# Designing a minibinder against a globin

The target is a globin with the sequence: MNLDPNVTPYEEIGGAATIRKLVKAFYARVRKHPDLAPIFPGDWAETERKQYLFLTQFLGGPSLYSQEFGHPMLRARHLKFPVTPKRAEAWLSCMQSAMDDIQLKGDIREFIWQRLVQTAHHMVNTNND

The starting binder is: MSEEEEKAVLLTLEILRWFGVINREEVREQFEEYRSLSEEDRREFYREAFEEASDYFFELFYS

All structures and binding effects here are computed and would need confirming by experiment.

## Round 1: F61D

Relative to the starting design, F61D is predicted to disfavor complex formation. Binder F61, in helix 3, rests against target W91 and A120, while the aspartate variant cannot be placed reliably. A charge probably suits this nonpolar site poorly.

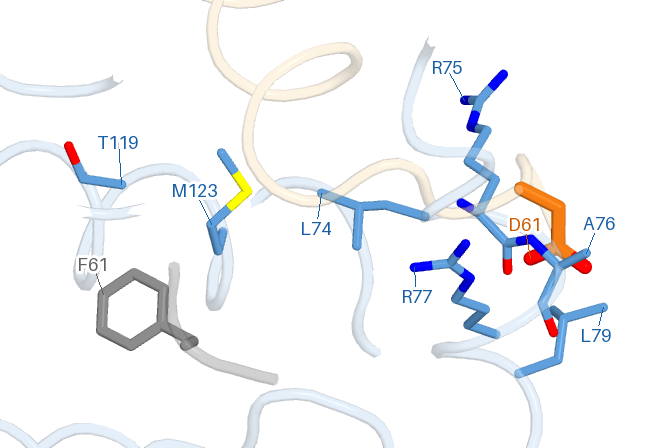
F61D overlaid on the earlier pose near target L74, R75 and M123, with the old side chain gray, the new one orange and target residues blue. In every panel, a dashed line is a polar contact in that particular model; only those that persist from model to model count as bonds in the text.

## Round 2: E14D, D55G, L60H

Together, E14D, D55G and L60H are predicted to harm binding, and the pose becomes uncertain. Binder E14 and D55 only graze the target, whereas L60 lies against its F54, F58 and W91. Polar histidine among these rings is a plausible, unisolated cause.

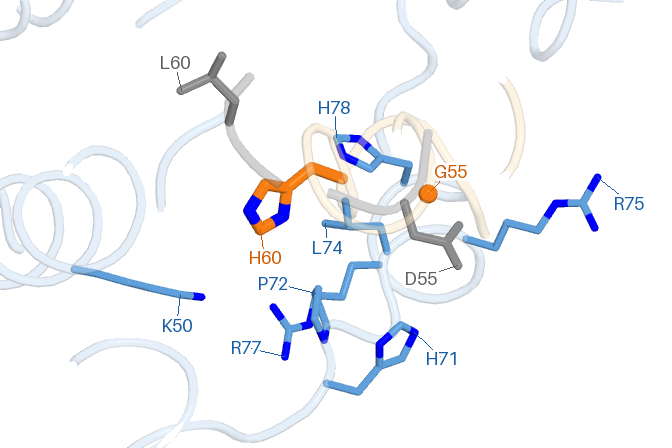
L60H and D55G overlaid on the earlier pose near target K50, H71, P72 and R75.

## Round 3: L60F

The model says L60F weakens the interface, leaving no dependable pose. Phenylalanine keeps leucine's hydrophobicity, so its larger, rigid ring may fit poorly among target F54, F58 and W91.

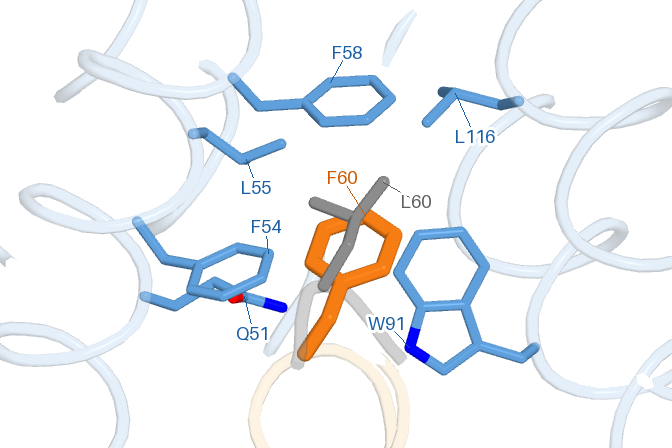
L60F with target Q51, F54, F58 and W91.

## Round 4: Y56R

With Y56R in place, the binder is expected to underperform the running best, and its placement is unclear. Binder Y56 hydrogen-bonds to target H71 and leans on H71 and P72, a fit that flexible, charged arginine may not reproduce.

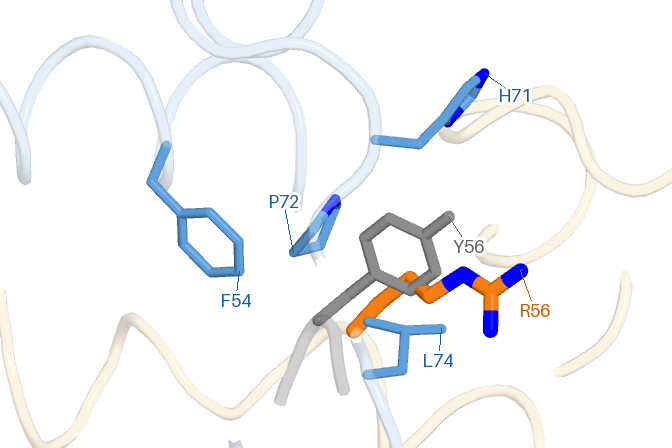
Y56R with target F54, H71, P72 and L74.

## Round 5: D55E, L60N, S63A

The D55E, L60N and S63A variant reduces predicted binding and has no trustworthy pose. Binder D55 is peripheral, and S63 touches target Q51. Polar asparagine at leucine's aromatic site is the likeliest liability, though the effects are inseparable.

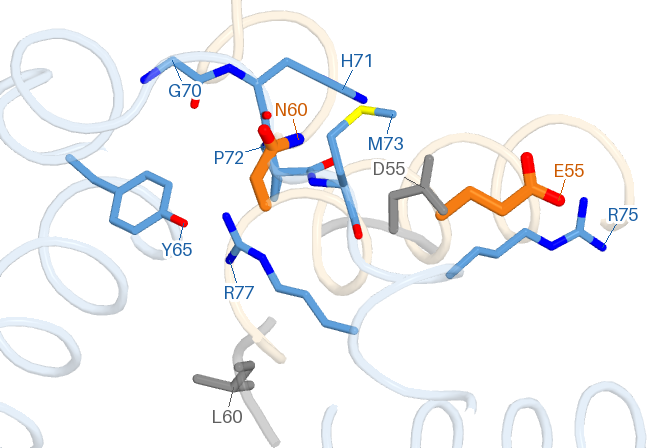
L60N and D55E overlaid on the earlier pose near target Y65, H71, P72 and R75.

## Round 6: L10F, E51Q, L60P

Combining L10F, E51Q and L60P seems, in the model, to disfavor complex formation, with no settled pose. Binder L10 and E51 merely brush the target, so suspicion falls on proline, which could distort helix 3 and its backbone hydrogen bond to target Q51. The starting design remains the running best.

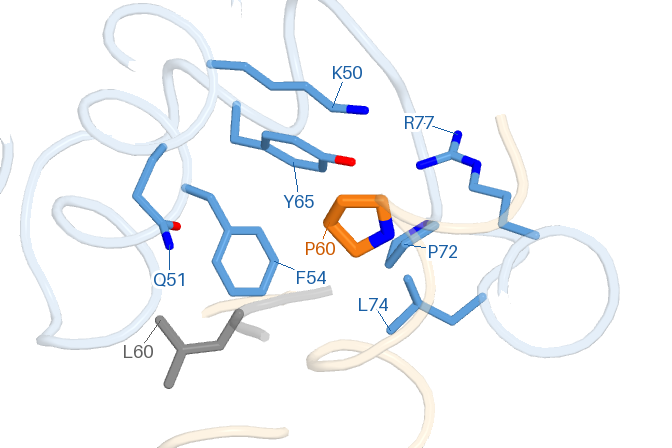
L60P overlaid on the earlier pose near target K50, Q51, F54 and Y65.

## Round 7: F50Y

For predicted binding, F50Y is highly beneficial. Binder F50, in helix 3, lies against target H122 and M123. Tyrosine keeps the M123 contact, reaches T126 and N127, and hydrogen-bonds to the backbone of H122, M123 and N127. Its hydroxyl probably anchors the ring to this target helix. Binder E51 also gains a salt bridge with target R75. F50Y is carried forward.

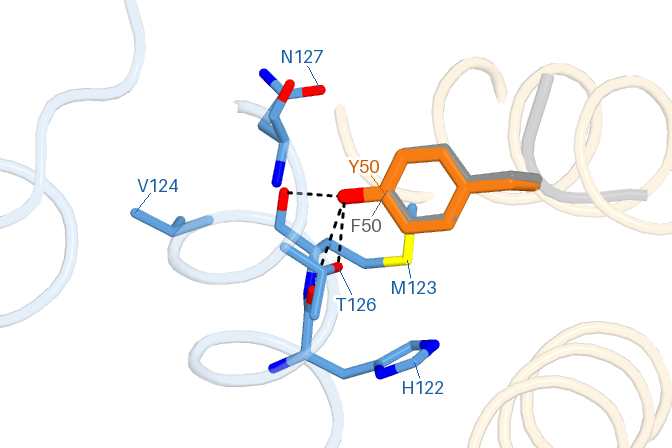
F50Y, with the old binder overlaid on the new pose, beside target H122, M123, T126 and N127.

## Round 8: W18D

The model says W18D greatly weakens the interface. Binder W18, in helix 1, sits against target F58 and R115. Aspartate still touches both and adds a salt bridge to R115, but this apparently cannot replace the broad indole surface. The binder's E51 salt bridge is also lost.

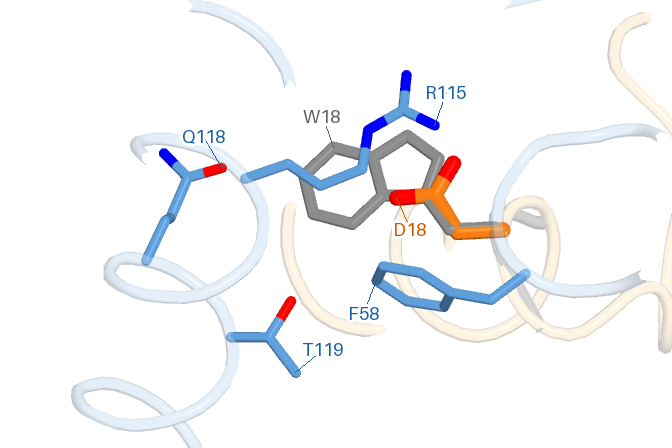
W18D with target F58, R115, Q118 and T119.

## Round 9: D55S, F57V, L60F

With D55S, F57V and L60F, the binder is predicted to underperform the running best. Serine gives up the salt bridge to target R75. Valine keeps target T119 and M123 but loses V83, A120 and V124, probably underfilling that patch. Binder F60 touches more of the target than leucine does, yet was unfavorable alone in round 3.

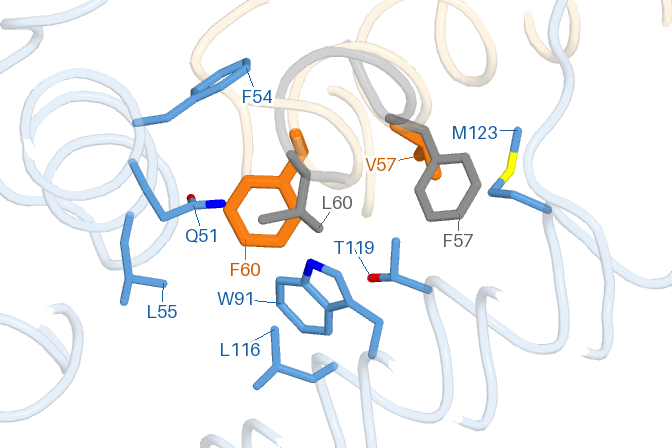
L60F and F57V with target F54, W91, T119 and M123.

## Round 10: E51D, Y56T, F57I

The E51D, Y56T and F57I variant sharply reduces predicted binding, and no reliable pose emerges. Binder E51, which pairs with target R75, is shortened. The rings of binder Y56 (against target F54 and P72) and F57 give way to smaller, beta-branched side chains, which may both cover less surface and destabilize helix 3.

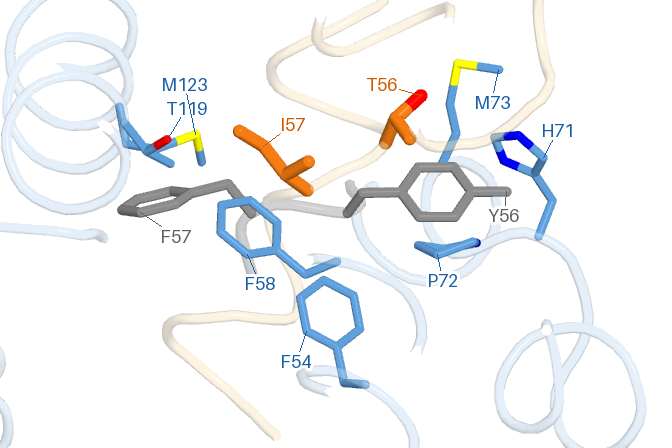
F57I and Y56T with target F54, P72, T119 and M123.

## Round 11: D55Y

Relative to the running best, D55Y seems to leave predicted complex formation essentially unaffected. Tyrosine keeps contact with target P72 and trades the R75 salt bridge for contacts with M73 and A76. The changes may offset each other, and the substitution is not kept.

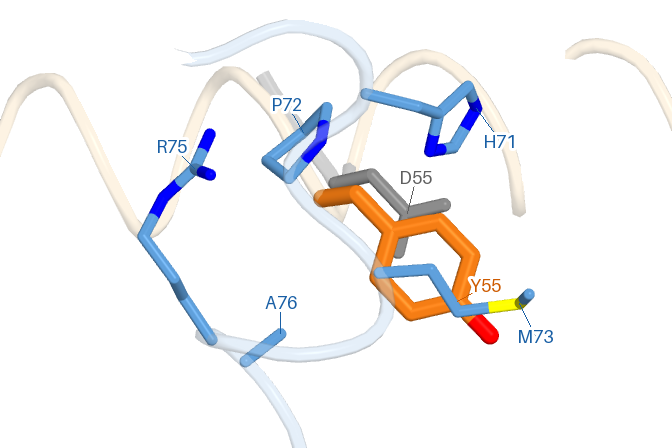
D55Y with target P72, M73, R75 and A76.

## Round 12: F58H, L60M, Y62F

Together, F58H, L60M and Y62F are predicted to benefit binding. Methionine retains leucine's contacts with target Q51, F54 and W91 and adds target F58, perhaps because its flexible chain adapts to the rings. Binder H58 keeps only target V83, and binder F62 only target I39, losing tyrosine's hydrogen bond to the target F81 backbone. Given these losses, the contacts do not fully explain the gain, and no substitution can be credited alone. All three are carried forward.

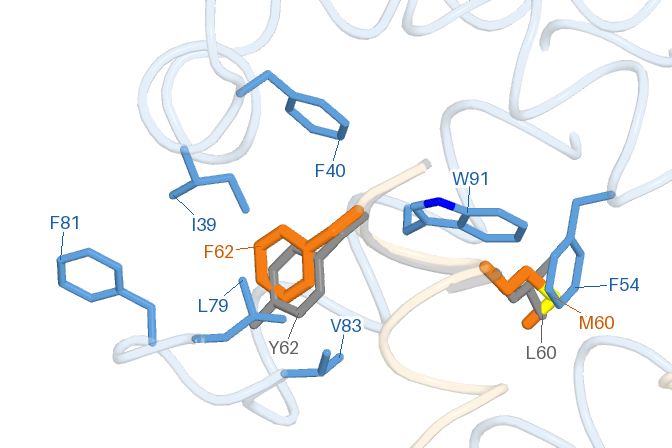
Y62F and L60M with target I39, F54, F81 and W91.

## Round 13: W18D

On this new background, the model says W18D weakens the interface. Aspartate again pairs with target R115 and touches target F58, but lacks tryptophan's contact with Q118. As in round 8, a large ring appears more useful here than a complementary charge.

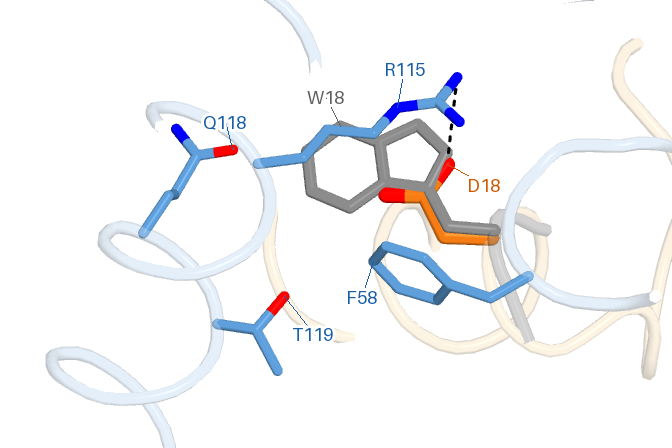
W18D with target F58, R115, Q118 and T119.

## Round 14: Y46F, R47E, F61M

With Y46F, R47E and F61M, the binder is expected to outperform the running best. Binder position 46 only skims the target, and 47 makes no lasting contact. Methionine gives up phenylalanine's contacts with target L36, I39, V83 and R87, but keeps W91, adds A88 and hydrogen-bonds to W91 through its backbone. Unlike aspartate in round 1, it preserves nonpolar character, though its own contribution is not isolated. All three are carried forward.

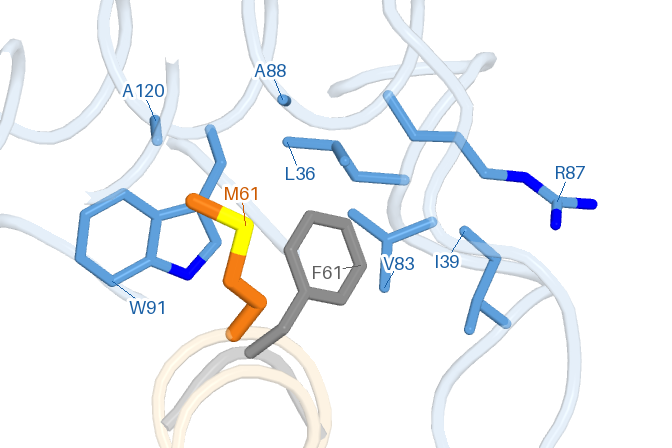
F61M with target I39, V83, A88 and W91.

## Round 15: F19S, E51D, D55W

The F19S, E51D and D55W variant greatly reduces predicted binding. Serine, in helix 1, keeps the backbone hydrogen bond to target Q57 but loses phenylalanine's contacts with target F54 and F58. Binder D51 gains a salt bridge to target K80, and W55 reaches target Y65, P72 and A76. These gains probably cannot offset the missing ring.

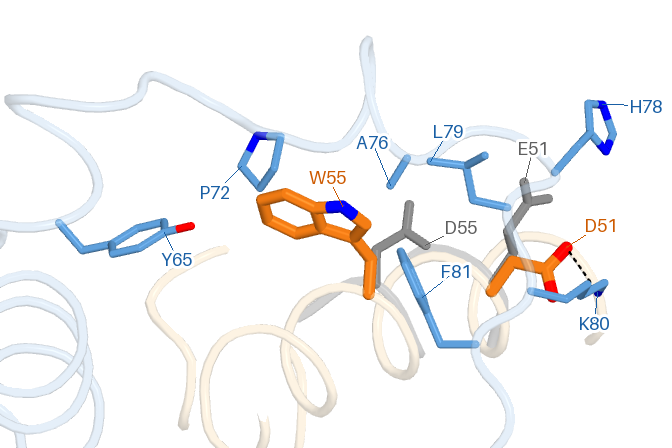
D55W and E51D with target Y65, P72, A76 and K80.

## Round 16: M60F

Relative to the running best, M60F is predicted to disfavor complex formation. Phenylalanine retains methionine's contacts and adds target L55 and F58, so contacts alone do not explain the decline. As in round 3, the ring may be too bulky or rigid.

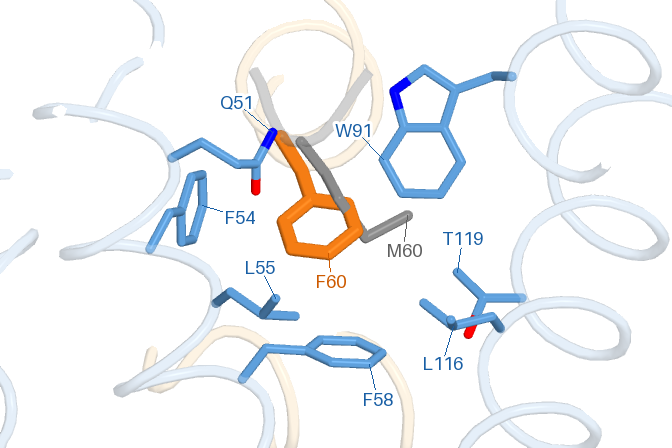
M60F with target F54, L55, F58, W91 and L116.

## Round 17: A8R, E59N, M60H

Together, A8R, E59N and M60H are predicted to be very harmful to binding. Arginine touches target H122 but loses alanine's backbone hydrogen bond to it. Asparagine forfeits glutamate's salt bridge to target K50 and hydrogen bond to Y65, while histidine no longer reaches target W91 or L116. Polar and nonpolar losses probably compound.

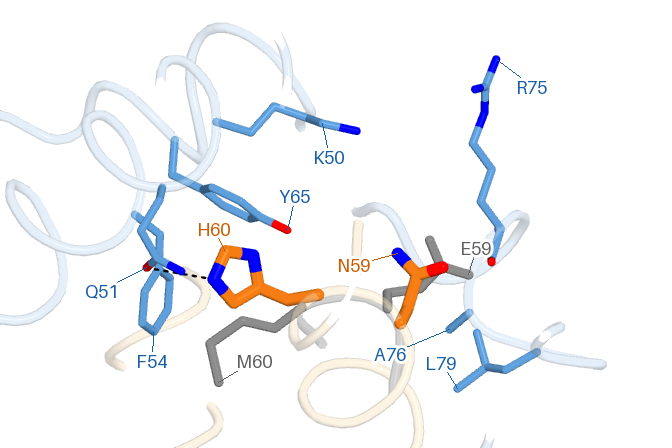
M60H and E59N, with the old binder overlaid on the new pose, beside target K50, Q51, F54 and Y65.

## Round 18: I15P, A53L, M60L

The model says I15P, A53L and M60L together weaken the interface greatly, and the pose shifts. Proline, which may kink helix 1, trades isoleucine's contacts with target T119 and H122 for target F58. Binder L53 loses alanine's contact with target M123. Binder L60 stays among the aromatics but lacks the backbone hydrogen bond to target Q51, possibly because of the shift.

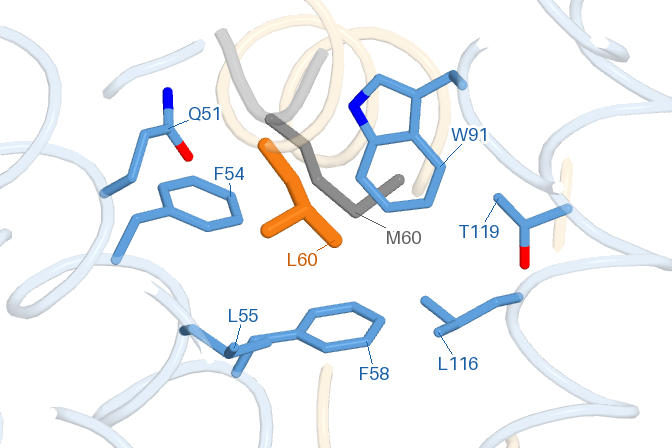
M60L with target Q51, F54, F58 and W91.

## What the predictions favor

The best design overall comes from round 14. It carries Y46F, R47E, F50Y, F58H, L60M, F61M and Y62F, and is predicted to bind far better than the start, with a confidently modelled interface.

Its sequence is: MSEEEEKAVLLTLEILRWFGVINREEVREQFEEYRSLSEEDRREFFEEAYEEASDYFHEMMFS

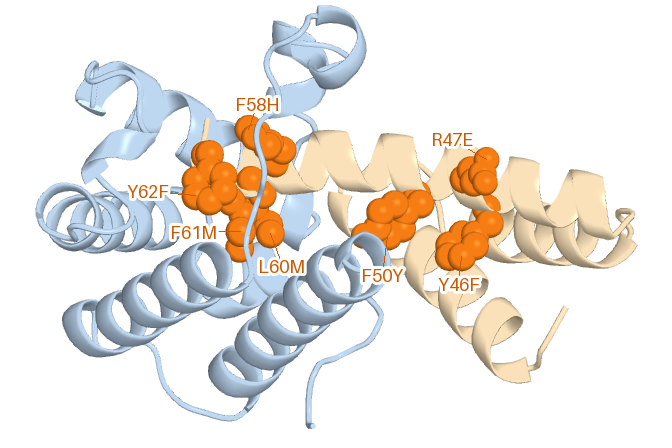
The final complex, with the target pale blue, the binder pale orange and side chains that differ from the start as orange spheres.

The predictions favor nonpolar surface anchored by well-placed hydrogen bonds. The clearest preferences are tyrosine at binder position 50, bonding to the target backbone at M123, and tryptophan at 18, against target F58 and R115. Binder position 60 suits a flexible hydrophobic chain beside target F54 and W91, and 61 a nonpolar one against W91. Methionine serves at both, although each arrived with other substitutions.

Binder Y56 appears worth keeping beside target H71 and P72. Combined substitutions suggest, less firmly, keeping binder I15 against target T119 and H122, the rings of F19 and F57 on their hydrophobic patches, and E59 paired with target K50 and Y65. Binder position 55 tolerates either aspartate or tyrosine.

The predictions argue against aspartate at binder positions 18 and 61, arginine at 56 and phenylalanine at 60, and more tentatively against polar residues at 60 and proline within the contacting helices. An added salt bridge or contact does not by itself improve predicted binding.